Designing a minibinder against a DUF2190 family protein

The target, a DUF2190 family protein from a Candidatus Bathyarchaeota archaeon, has the sequence: MTDLWPDAEVGEMISDGTALSFEAASTITKGDLVYLSADMTVSKCTSASQHSLGVALTTVETGEVCSVCTRGVVKVTAGDAIARGENVQTDADAQAVTLADGSVAYDQTEIPDRIARAVGVALQTFASGDTGLIHVSKA

The starting binder, a helical chain of 76 residues, has the sequence: SNEFSEKQQQLIRFILEVFAEYKDFAYDSYEIFNEEGSLEDFANFMRNMFGVKDFSEEQFAKLKQIFIDFVEELKQ

The two are predicted to dock like this:
């Protein structure tokens, strides 16, 4: 698979955007999707149901400060195939996958959960295991 | 007859209400799905987030323009 941005590392933010600092409550590898596990504290995502706030820009150990992209274009690893334009969420390995369960458009309880699980939009097509660009957008 | 069925119109209104409530999501989506953005990518986005199904390509094009116009109004 052709890497369209080969000079960027997984977890490198290649656009202007927002990076915020959080304490780490787990070991986190640059490029992991992370979620708020406590007040101003992030952990590596370990479940597809977690509401990721963005992508770790640094590799850190528990107790260190992790920089997290919450808005911007960042290189990630895909945990499964993703079509360009689809919303993405975390999988259990902190990799990006297609947002699950787009089948119910009218359910006011399901849509807020889908928005909360979505981390951003795929800017390219991914095969499983590919690295490439997503646009992270968390409110 | 209308461009959209009554059920489709209800879905469109719901989608716009979601964007009005989640404005940052709408603005970020607009950066990708503006006039210069791909219709096919927009269709993937709408199917994947809102379950928009049974829309023709022409209907997706009209929905995309509705979305663009709506977000431009929100930004003002």
């Amino acid at each position: 698979m052709t890497d369209l941005w080969p000079d960027a590392e997984v977890g490198e933010m290649i656009s202007d955007g927002t990076a915020l600092s959080f304490e780490a409550a787990s070991t986190i590898t640059k490029g992991d999707l992370v979620y708020l596990s406590a007040d101003m504290t992030v952990s590596k995502c370990t479940s597809a149901s977690q509401h990721s706030l963005g992508v770790a820009l640094t590799t850190v150990e528990t107790g260190e400060v992790c920089s997290v992209c919450t808005r911007g274009v960042v290189k990630v690893t895909a945990g499964d195939a993703i079509a360009r334009g689809e919303n993405v969420q975390t999988d259990a390995d902190a990799q990006a996958v297609t947002l699950a369960d787009g089948s119910v458009a009218y359910d006011q309880t399901e849509i807020p959960d889908r928005i909360a699980r979505a981390v951003g939009v795929a800017l390219q097509t991914f095969a499983s295991g590919d690295t490439g660009l997503i646009h992270v957008s968390k409110a | 007859s209308n461009e959209f069925s009554e059920k489709q119109q209800q879905l469109i209104r719901f989608i716009l209400e979601v964007f009005a409530e989640y404005k940052d999501f709408a603005y970020d989506s607009y950066e990708i799905f503006n006039e210069e953005g791909s219709l096919e990518d927009f269709a993937n986005f709408m199917r994947n987030m809102f379950g928009v199904k049974d829309f023709s390509e022409e209907q997706f094009a009209k929905l995309k323009q509705i979305f663009i116009d709506f977000v431009e109004e929100l930004k003002q």

The site spans a target helix bearing Ile111, Arg114 and Ile115, strands bearing Arg71, Gly85, Asn87, Val121, His135 and Ser137, and loops bearing Arg84, Leu99 and Tyr106. All structures and binding effects described here are computed, and none has been measured.

Each design is made from, and compared with, the best one so far, called the parent. Swaps are always in the binder, and the contact partners named are always in the target.

1. What happens with p.Ile32Val and p.Phe50Val? In helix 2, Ile32 packs against target Val121, Leu123 and His135, while Phe50, in helix 3, rests on Ile111. The calculation strongly disfavors the pair and finds no reliable bound arrangement. Both side chains shrink, probably leaving gaps in the nonpolar packing, though neither can be blamed separately.

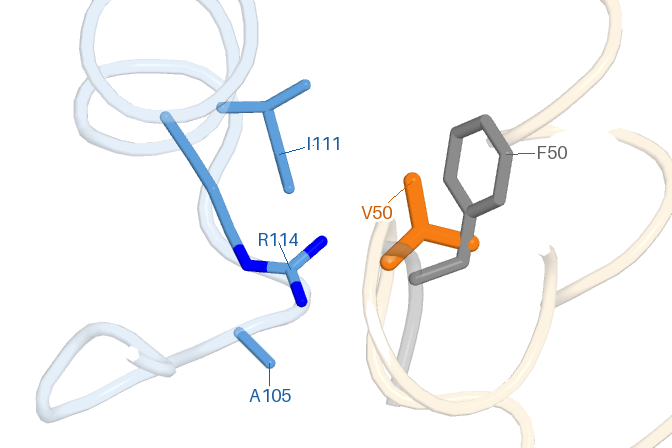
The p.Phe50Val swap near target Ala105, Ile111 and Arg114, with the old side chain gray, the new one orange and target residues blue. These views use one predicted model apiece and draw its polar contacts as dashes; the text counts only contacts that most of the models share.

2. How do p.Asn44Arg and p.Arg47Lys fare in helix 3? Asn44 hydrogen-bonds to the backbone of target Arg84, and Arg47 only grazes Gly102. Binding is predicted to weaken greatly, and the binder's placement becomes uncertain. An arginine at 44 may lose the backbone bond while bringing positive charge close to target Arg84.

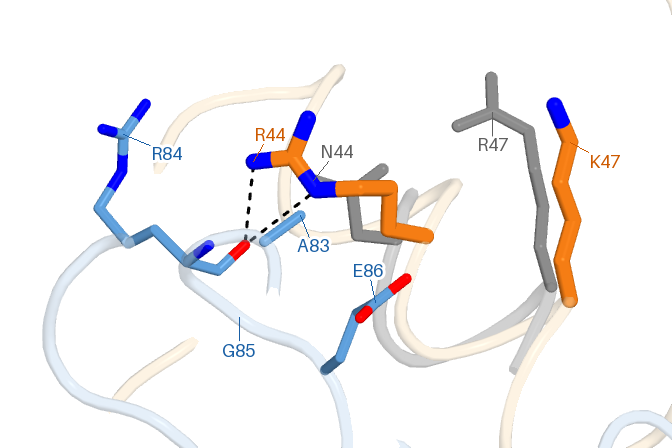
The p.Asn44Arg and p.Arg47Lys swaps beside target Ala83, Arg84, Gly85 and Glu86.

3. What do p.Asp41Gln and p.Asn48Glu do to the same helix? Asp41 forms a salt bridge with target Arg84. Asn48 lies against Glu86 and hydrogen-bonds to Asn87 and the Leu99 backbone. This design is heavily disfavored by the calculation, with no dependable model of the complex. Glutamine cannot form a salt bridge, and glutamate, unlike asparagine, cannot donate side-chain hydrogen bonds and may repel target Glu86. Either could contribute.

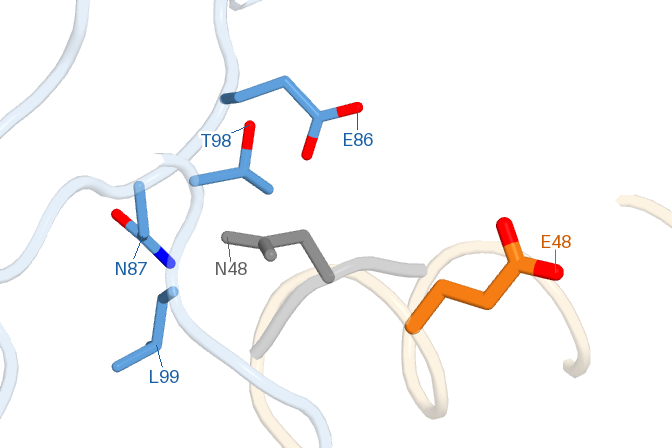
The p.Asn48Glu swap among target Glu86, Asn87, Thr98 and Leu99.

4. What is the effect of p.Phe50Leu alone? The parent's ring packs on target Ile111. The swap is predicted to weaken binding sharply, and no convincing complex emerges. Leucine is also nonpolar, so the position seems to depend on phenylalanine's particular size and shape.

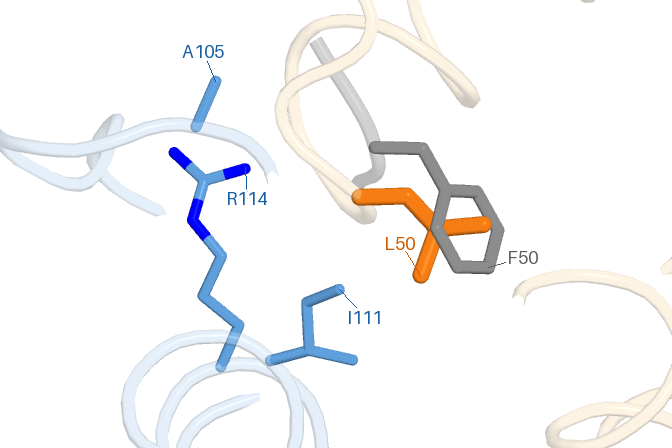
The p.Phe50Leu swap near target Ala105, Ile111 and Arg114.

5. Where do p.Phe14Leu and p.Tyr22His lead? Phe14, in helix 1, contacts target Gln108 and Ile111, and Tyr22, in the following loop, contacts Ile115. The calculation disfavors the design. His22 still meets Ile115, and binder Asp28 gains a hydrogen bond to Ser137, but Leu14 packs on Tyr106 instead of the former partners. Reduced cover of target Ile111 is a plausible cost, although histidine may share responsibility.

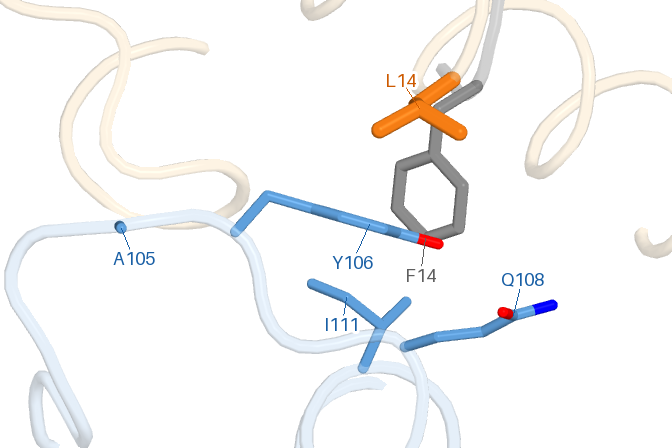
The p.Phe14Leu swap with target Ala105, Tyr106, Gln108 and Ile111.

6. How does helix 2 respond to p.Asp28Ala and p.Phe33Ile? Asp28 makes a salt bridge with target Arg71 and touches Ser137, while Phe33 covers Gly85 and Val121. Predicted binding is much weaker. Ala28 merely brushes Ser137, and Ile33 keeps no lasting contact. Losing a polar link and a packing contact together probably explains the drop.

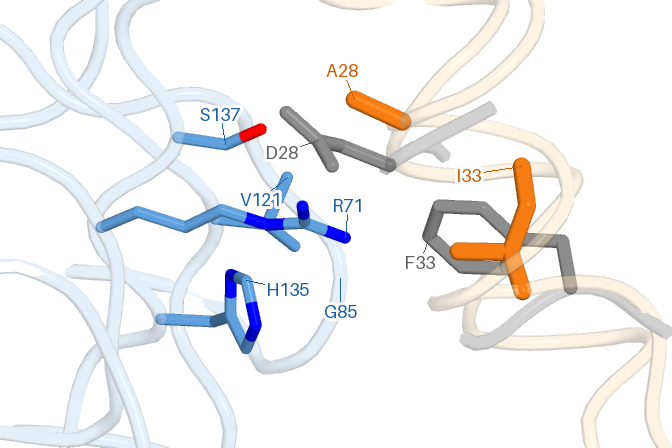
The p.Asp28Ala and p.Phe33Ile swaps facing target Arg71, Gly85, Val121, His135 and Ser137.

7. What follows from p.Arg47Tyr? Arg47 has only its marginal contact with target Gly102. The swap is strongly disfavored by the calculation, which cannot place the binder with confidence. So faint an original contact does not explain so large an effect.

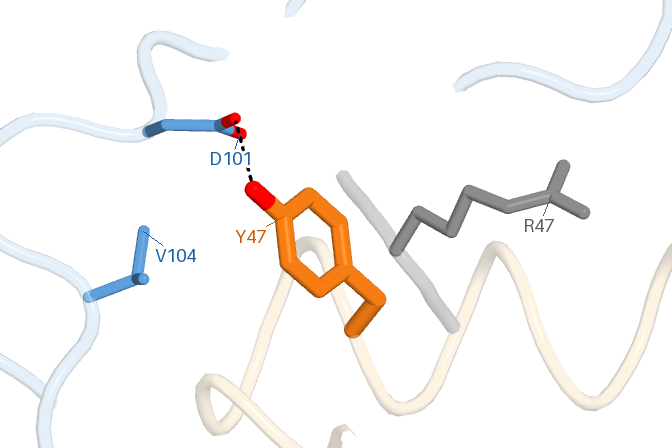
The p.Arg47Tyr swap near target Asp101 and Val104.

8. What if p.Asp41Ser accompanies p.Arg47Lys? Asp41 pairs its charge with target Arg84, and Arg47 skims Gly102. Together the swaps are predicted to weaken binding. Ser41 still packs on Arg84 and hydrogen-bonds to it, perhaps a poorer link than the salt bridge, while Lys47 has no consistent partner. Because the complex survives with Lys47 here, binder Arg44 is the likelier culprit in design 2.

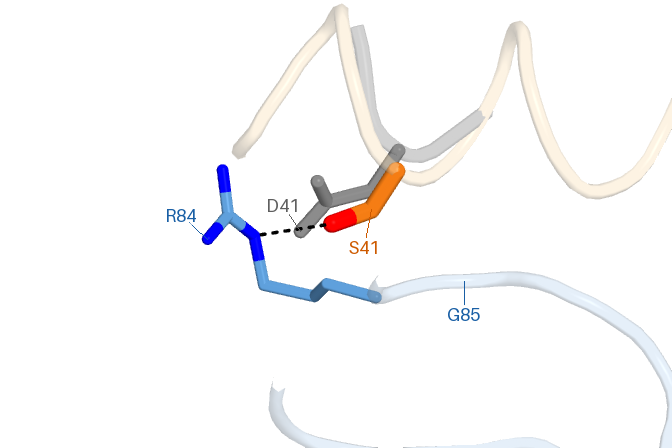
The p.Asp41Ser swap beside target Arg84 and Gly85.

9. What comes of p.Glu31Met and p.Glu36Tyr in helix 2? Glu31 hardly reaches target His135, and Glu36 has no regular contact. The calculation favors this design, which becomes the parent. Met31 still only grazes His135, and Tyr36 stays off the target. Elsewhere, binder Asp28 gains a hydrogen bond to Ser137 and the Phe45 backbone gains one to Asn87, while Phe33 loses Val121. Removing two negative charges may suit this acidic target, but the contacts offer no clear explanation.

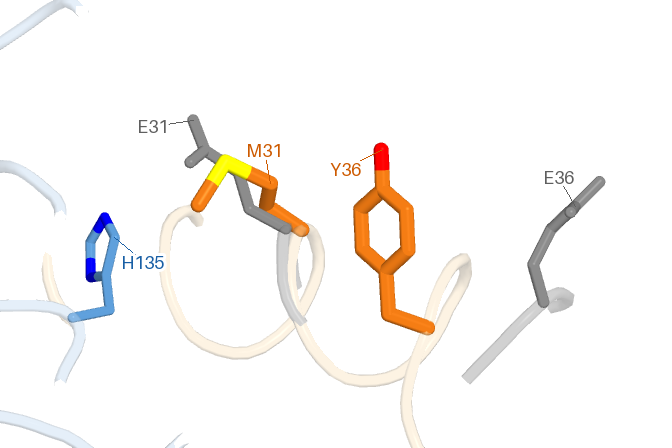
The p.Glu31Met and p.Glu36Tyr swaps, shown with target His135.

10. How do p.Phe25Tyr and p.Phe33Met compare with the parent? In helix 2, Phe25 lightly touches target Asn87 and Ile115, and Phe33 sits on Gly85. Predicted binding is essentially unchanged, so the parent stays. Tyr25 adds a hydrogen bond to Asn87, and Met33 keeps the Gly85 contact. The swaps could both be neutral, or could cancel.

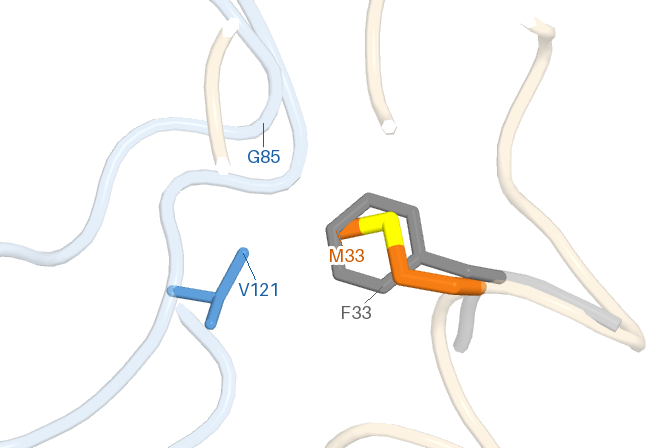
The p.Phe33Met swap near target Gly85 and Val121.

11. What do p.Phe45Tyr and p.Arg47Val bring to helix 3? Phe45 packs on target Asn87 and Val121, its backbone also bonding to Asn87, and Arg47 now brushes Asp101. A large loss of binding is predicted, with no trustworthy placement of the binder. The added hydroxyl may not fit against the target strands, but design 7 shows that changing position 47 can be costly by itself.

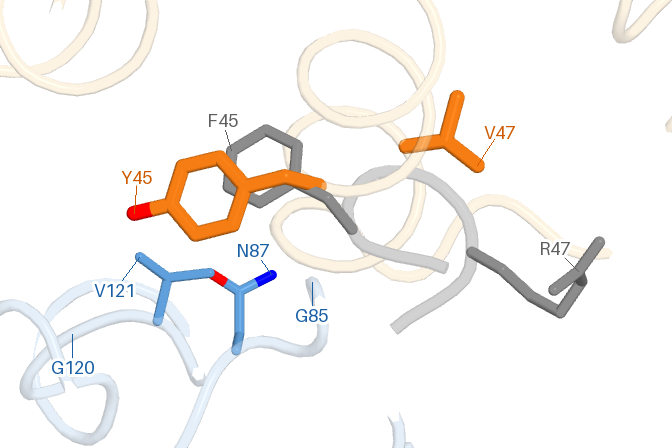
The p.Phe45Tyr and p.Arg47Val swaps, with target Gly85, Asn87, Gly120 and Val121.

12. What does p.Phe25Tyr do by itself? Phe25 lies just within reach of target Asn87 and Ile115. The swap is predicted to strengthen binding and is carried forward. Tyr25 hydrogen-bonds to Asn87, and the backbone of binder Asn48 gains a bond to Arg114, while that of Phe45 loses its bond to Asn87. The hydroxyl likely lets the ring engage a polar partner it previously only approached. This suggests that Met33 offsets the benefit in design 10.

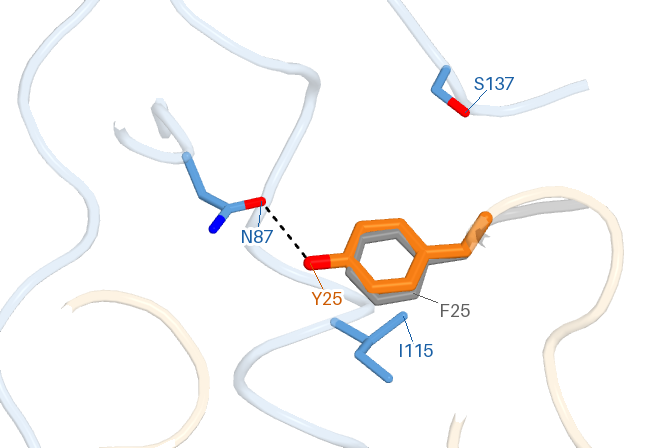
The p.Phe25Tyr swap with target Asn87, Ile115 and Ser137.

13. What results from p.Asp28Asn with p.Phe60Met? Asp28 has its salt bridge to target Arg71, a hydrogen bond to Ser137 and packing on His135. Phe60, in helix 4, makes no sustained contact. The pair is favored by the calculation and gives the new parent. Asn28 hydrogen-bonds to Arg71 and the Ser137 backbone, while Met60 remains off the target. Binder Tyr25 now packs on Ile115, Phe33 regains Val121 and Phe45 bonds backbone to backbone with Gly85, though Asn48 loses its bond to Leu99. An amide that both donates and accepts hydrogen bonds may suit position 28, but Met60 could also help through the binder's fold.

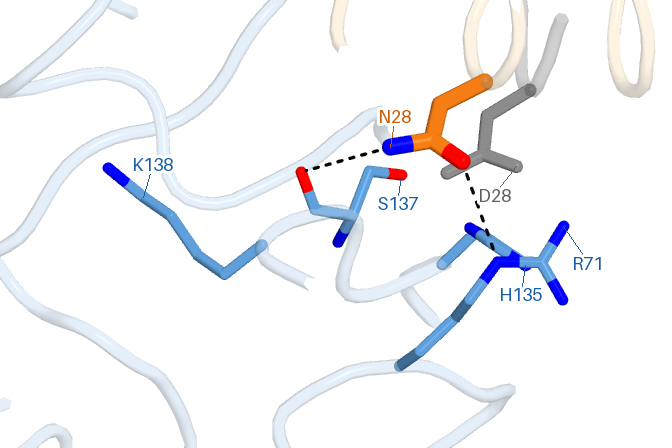
The p.Asp28Asn swap among target Arg71, His135, Ser137 and Lys138.

14. How does p.Met49Glu play out? From helix 3, Met49 packs among target Asn87, Leu99, Arg114 and Ile115, and its backbone bonds to Arg114. The calculation comes down heavily against the swap and yields no credible complex. Burying a charge beside leucine and isoleucine probably costs more than the nearby arginine can repay.

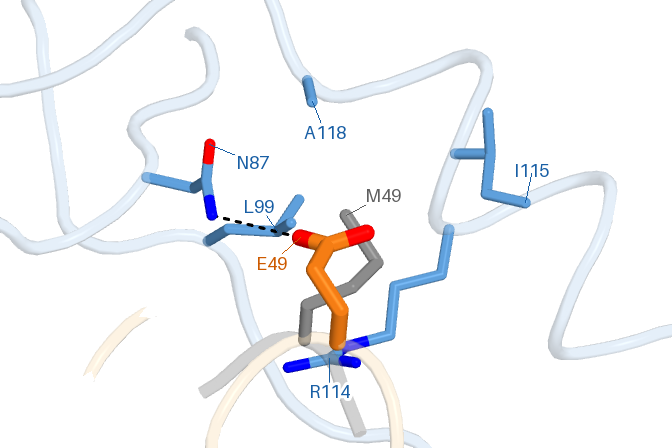
The p.Met49Glu swap amid target Asn87, Leu99, Arg114, Ile115 and Ala118.

15. What about p.Phe14Asn with p.Asn28Tyr? Phe14 packs on target Tyr106, Gln108 and Ile111, and Asn28 bonds to Arg71 and Ser137. These swaps are predicted to weaken binding substantially. Asn14 retains only Tyr106. Tyr28 spreads over Gly120, Val121, His135 and Ser137, hydrogen-bonding to Val121 and His135, but loses Arg71. Binder Asn48 and Phe50 gain contacts, whereas Ile32 and Phe33 leave Val121 and Phe45 loses its bond to Gly85. The bulky ring may displace its neighbors, and, as in design 5, position 14 no longer covers target Ile111.

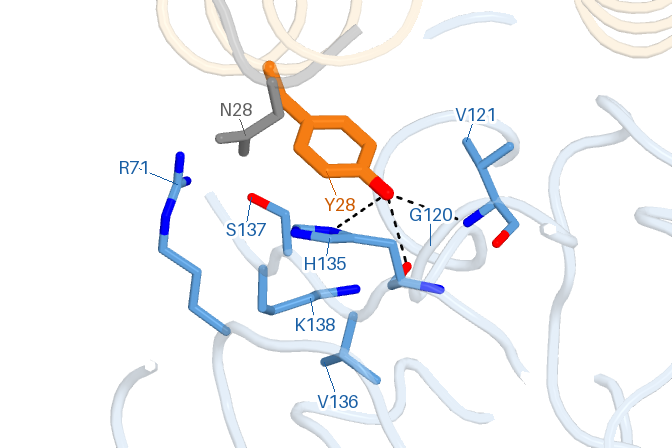
The p.Asn28Tyr swap with target Arg71, Gly120, Val121, His135, Val136, Ser137 and Lys138.

16. How are p.Tyr25Trp and p.Asn44Asp received? Tyr25 bonds to target Asn87 and packs on Ile115, and Asn44 bonds to the Arg84 backbone. The design is strongly disfavored by the calculation, and its binding geometry is unresolved. Tryptophan is larger and lacks the hydroxyl, while aspartate cannot donate a hydrogen bond to a backbone carbonyl, so either may be responsible.

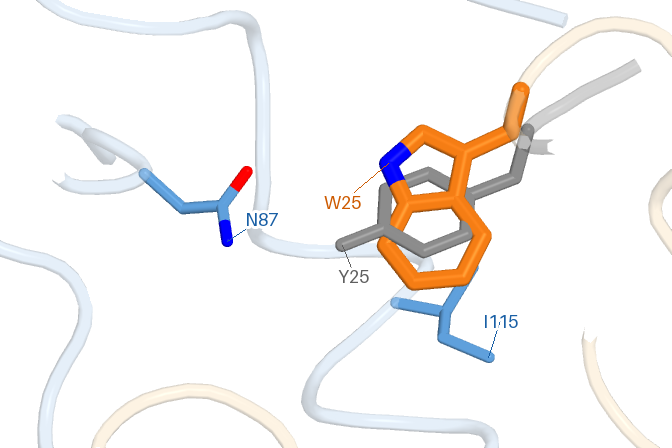
The p.Tyr25Trp swap beside target Asn87 and Ile115.

17. What changes with p.Met31Phe and p.Phe50Tyr? Met31 by now packs on target His135, and Phe50 on Ile111. Predicted binding falls steeply, leaving no well-defined complex. A hydroxyl may be unwelcome at the nonpolar Ile111 contact, consistent with the close fit inferred in design 4, though a rigid ring at 31 could also interfere.

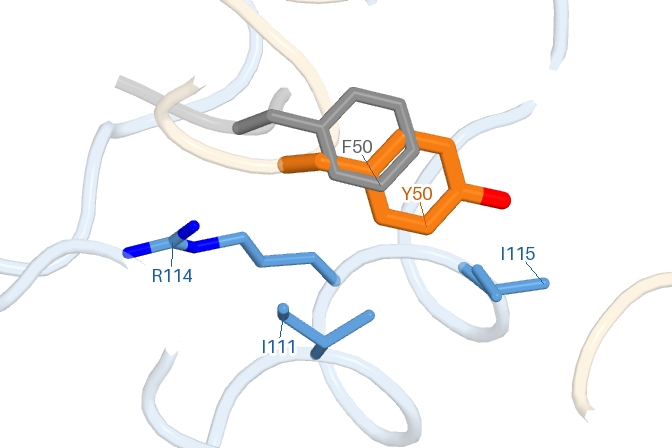
The p.Phe50Tyr swap near target Ile111, Arg114 and Ile115.

The best design overall is design 13, which carries p.Phe25Tyr, p.Asp28Asn, p.Glu31Met, p.Glu36Tyr and p.Phe60Met. The calculation favors it by a wide margin over the starting binder and models its interface with confidence.

Its sequence is: SNEFSEKQQQLIRFILEVFAEYKDYAYNSYMIFNEYGSLEDFANFMRNMFGVKDFSEEQMAKLKQIFIDFVEELKQ

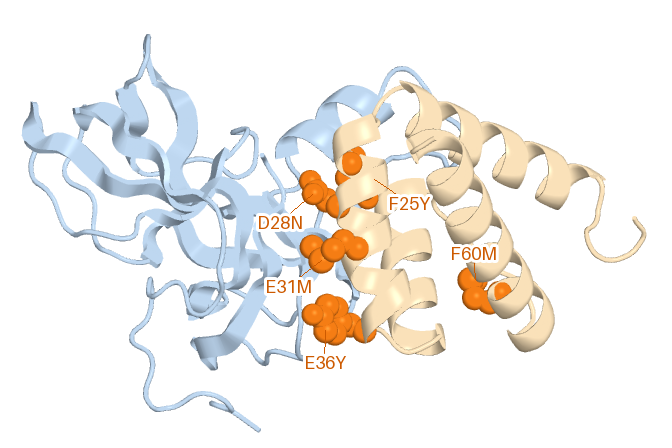
The whole final complex, with the target pale blue, the binder pale orange and the side chains that differ from the start as orange spheres.

Against this target, the predictions favor nonpolar packing combined with well-placed hydrogen bonds. Binder Phe14, Val18, Tyr22, Met49 and Phe50 cover the target helix around Ile111 and Ile115, with the clearest evidence for phenylalanine at 50 and an uncharged side chain at 49. Binder Ile32, Phe33 and Phe45 pack on target Val121, with Met31 against His135.

Among polar contacts, the predictions favor tyrosine at 25 to reach target Asn87. Less certainly, since they are tested only in pairs, they favor a small polar residue such as asparagine at 28 for target Arg71 and Ser137, aspartate at 41 and asparagine at 44 for Arg84, and asparagine at 48 for Asn87. Binder Arg47 is worth keeping despite its sparse contacts. The predictions argue against leucine at 50, glutamate at 49 and tyrosine at 47, and suggest avoiding smaller side chains at 14, bulky rings at 28 and charged replacements for the amides at 44 and 48.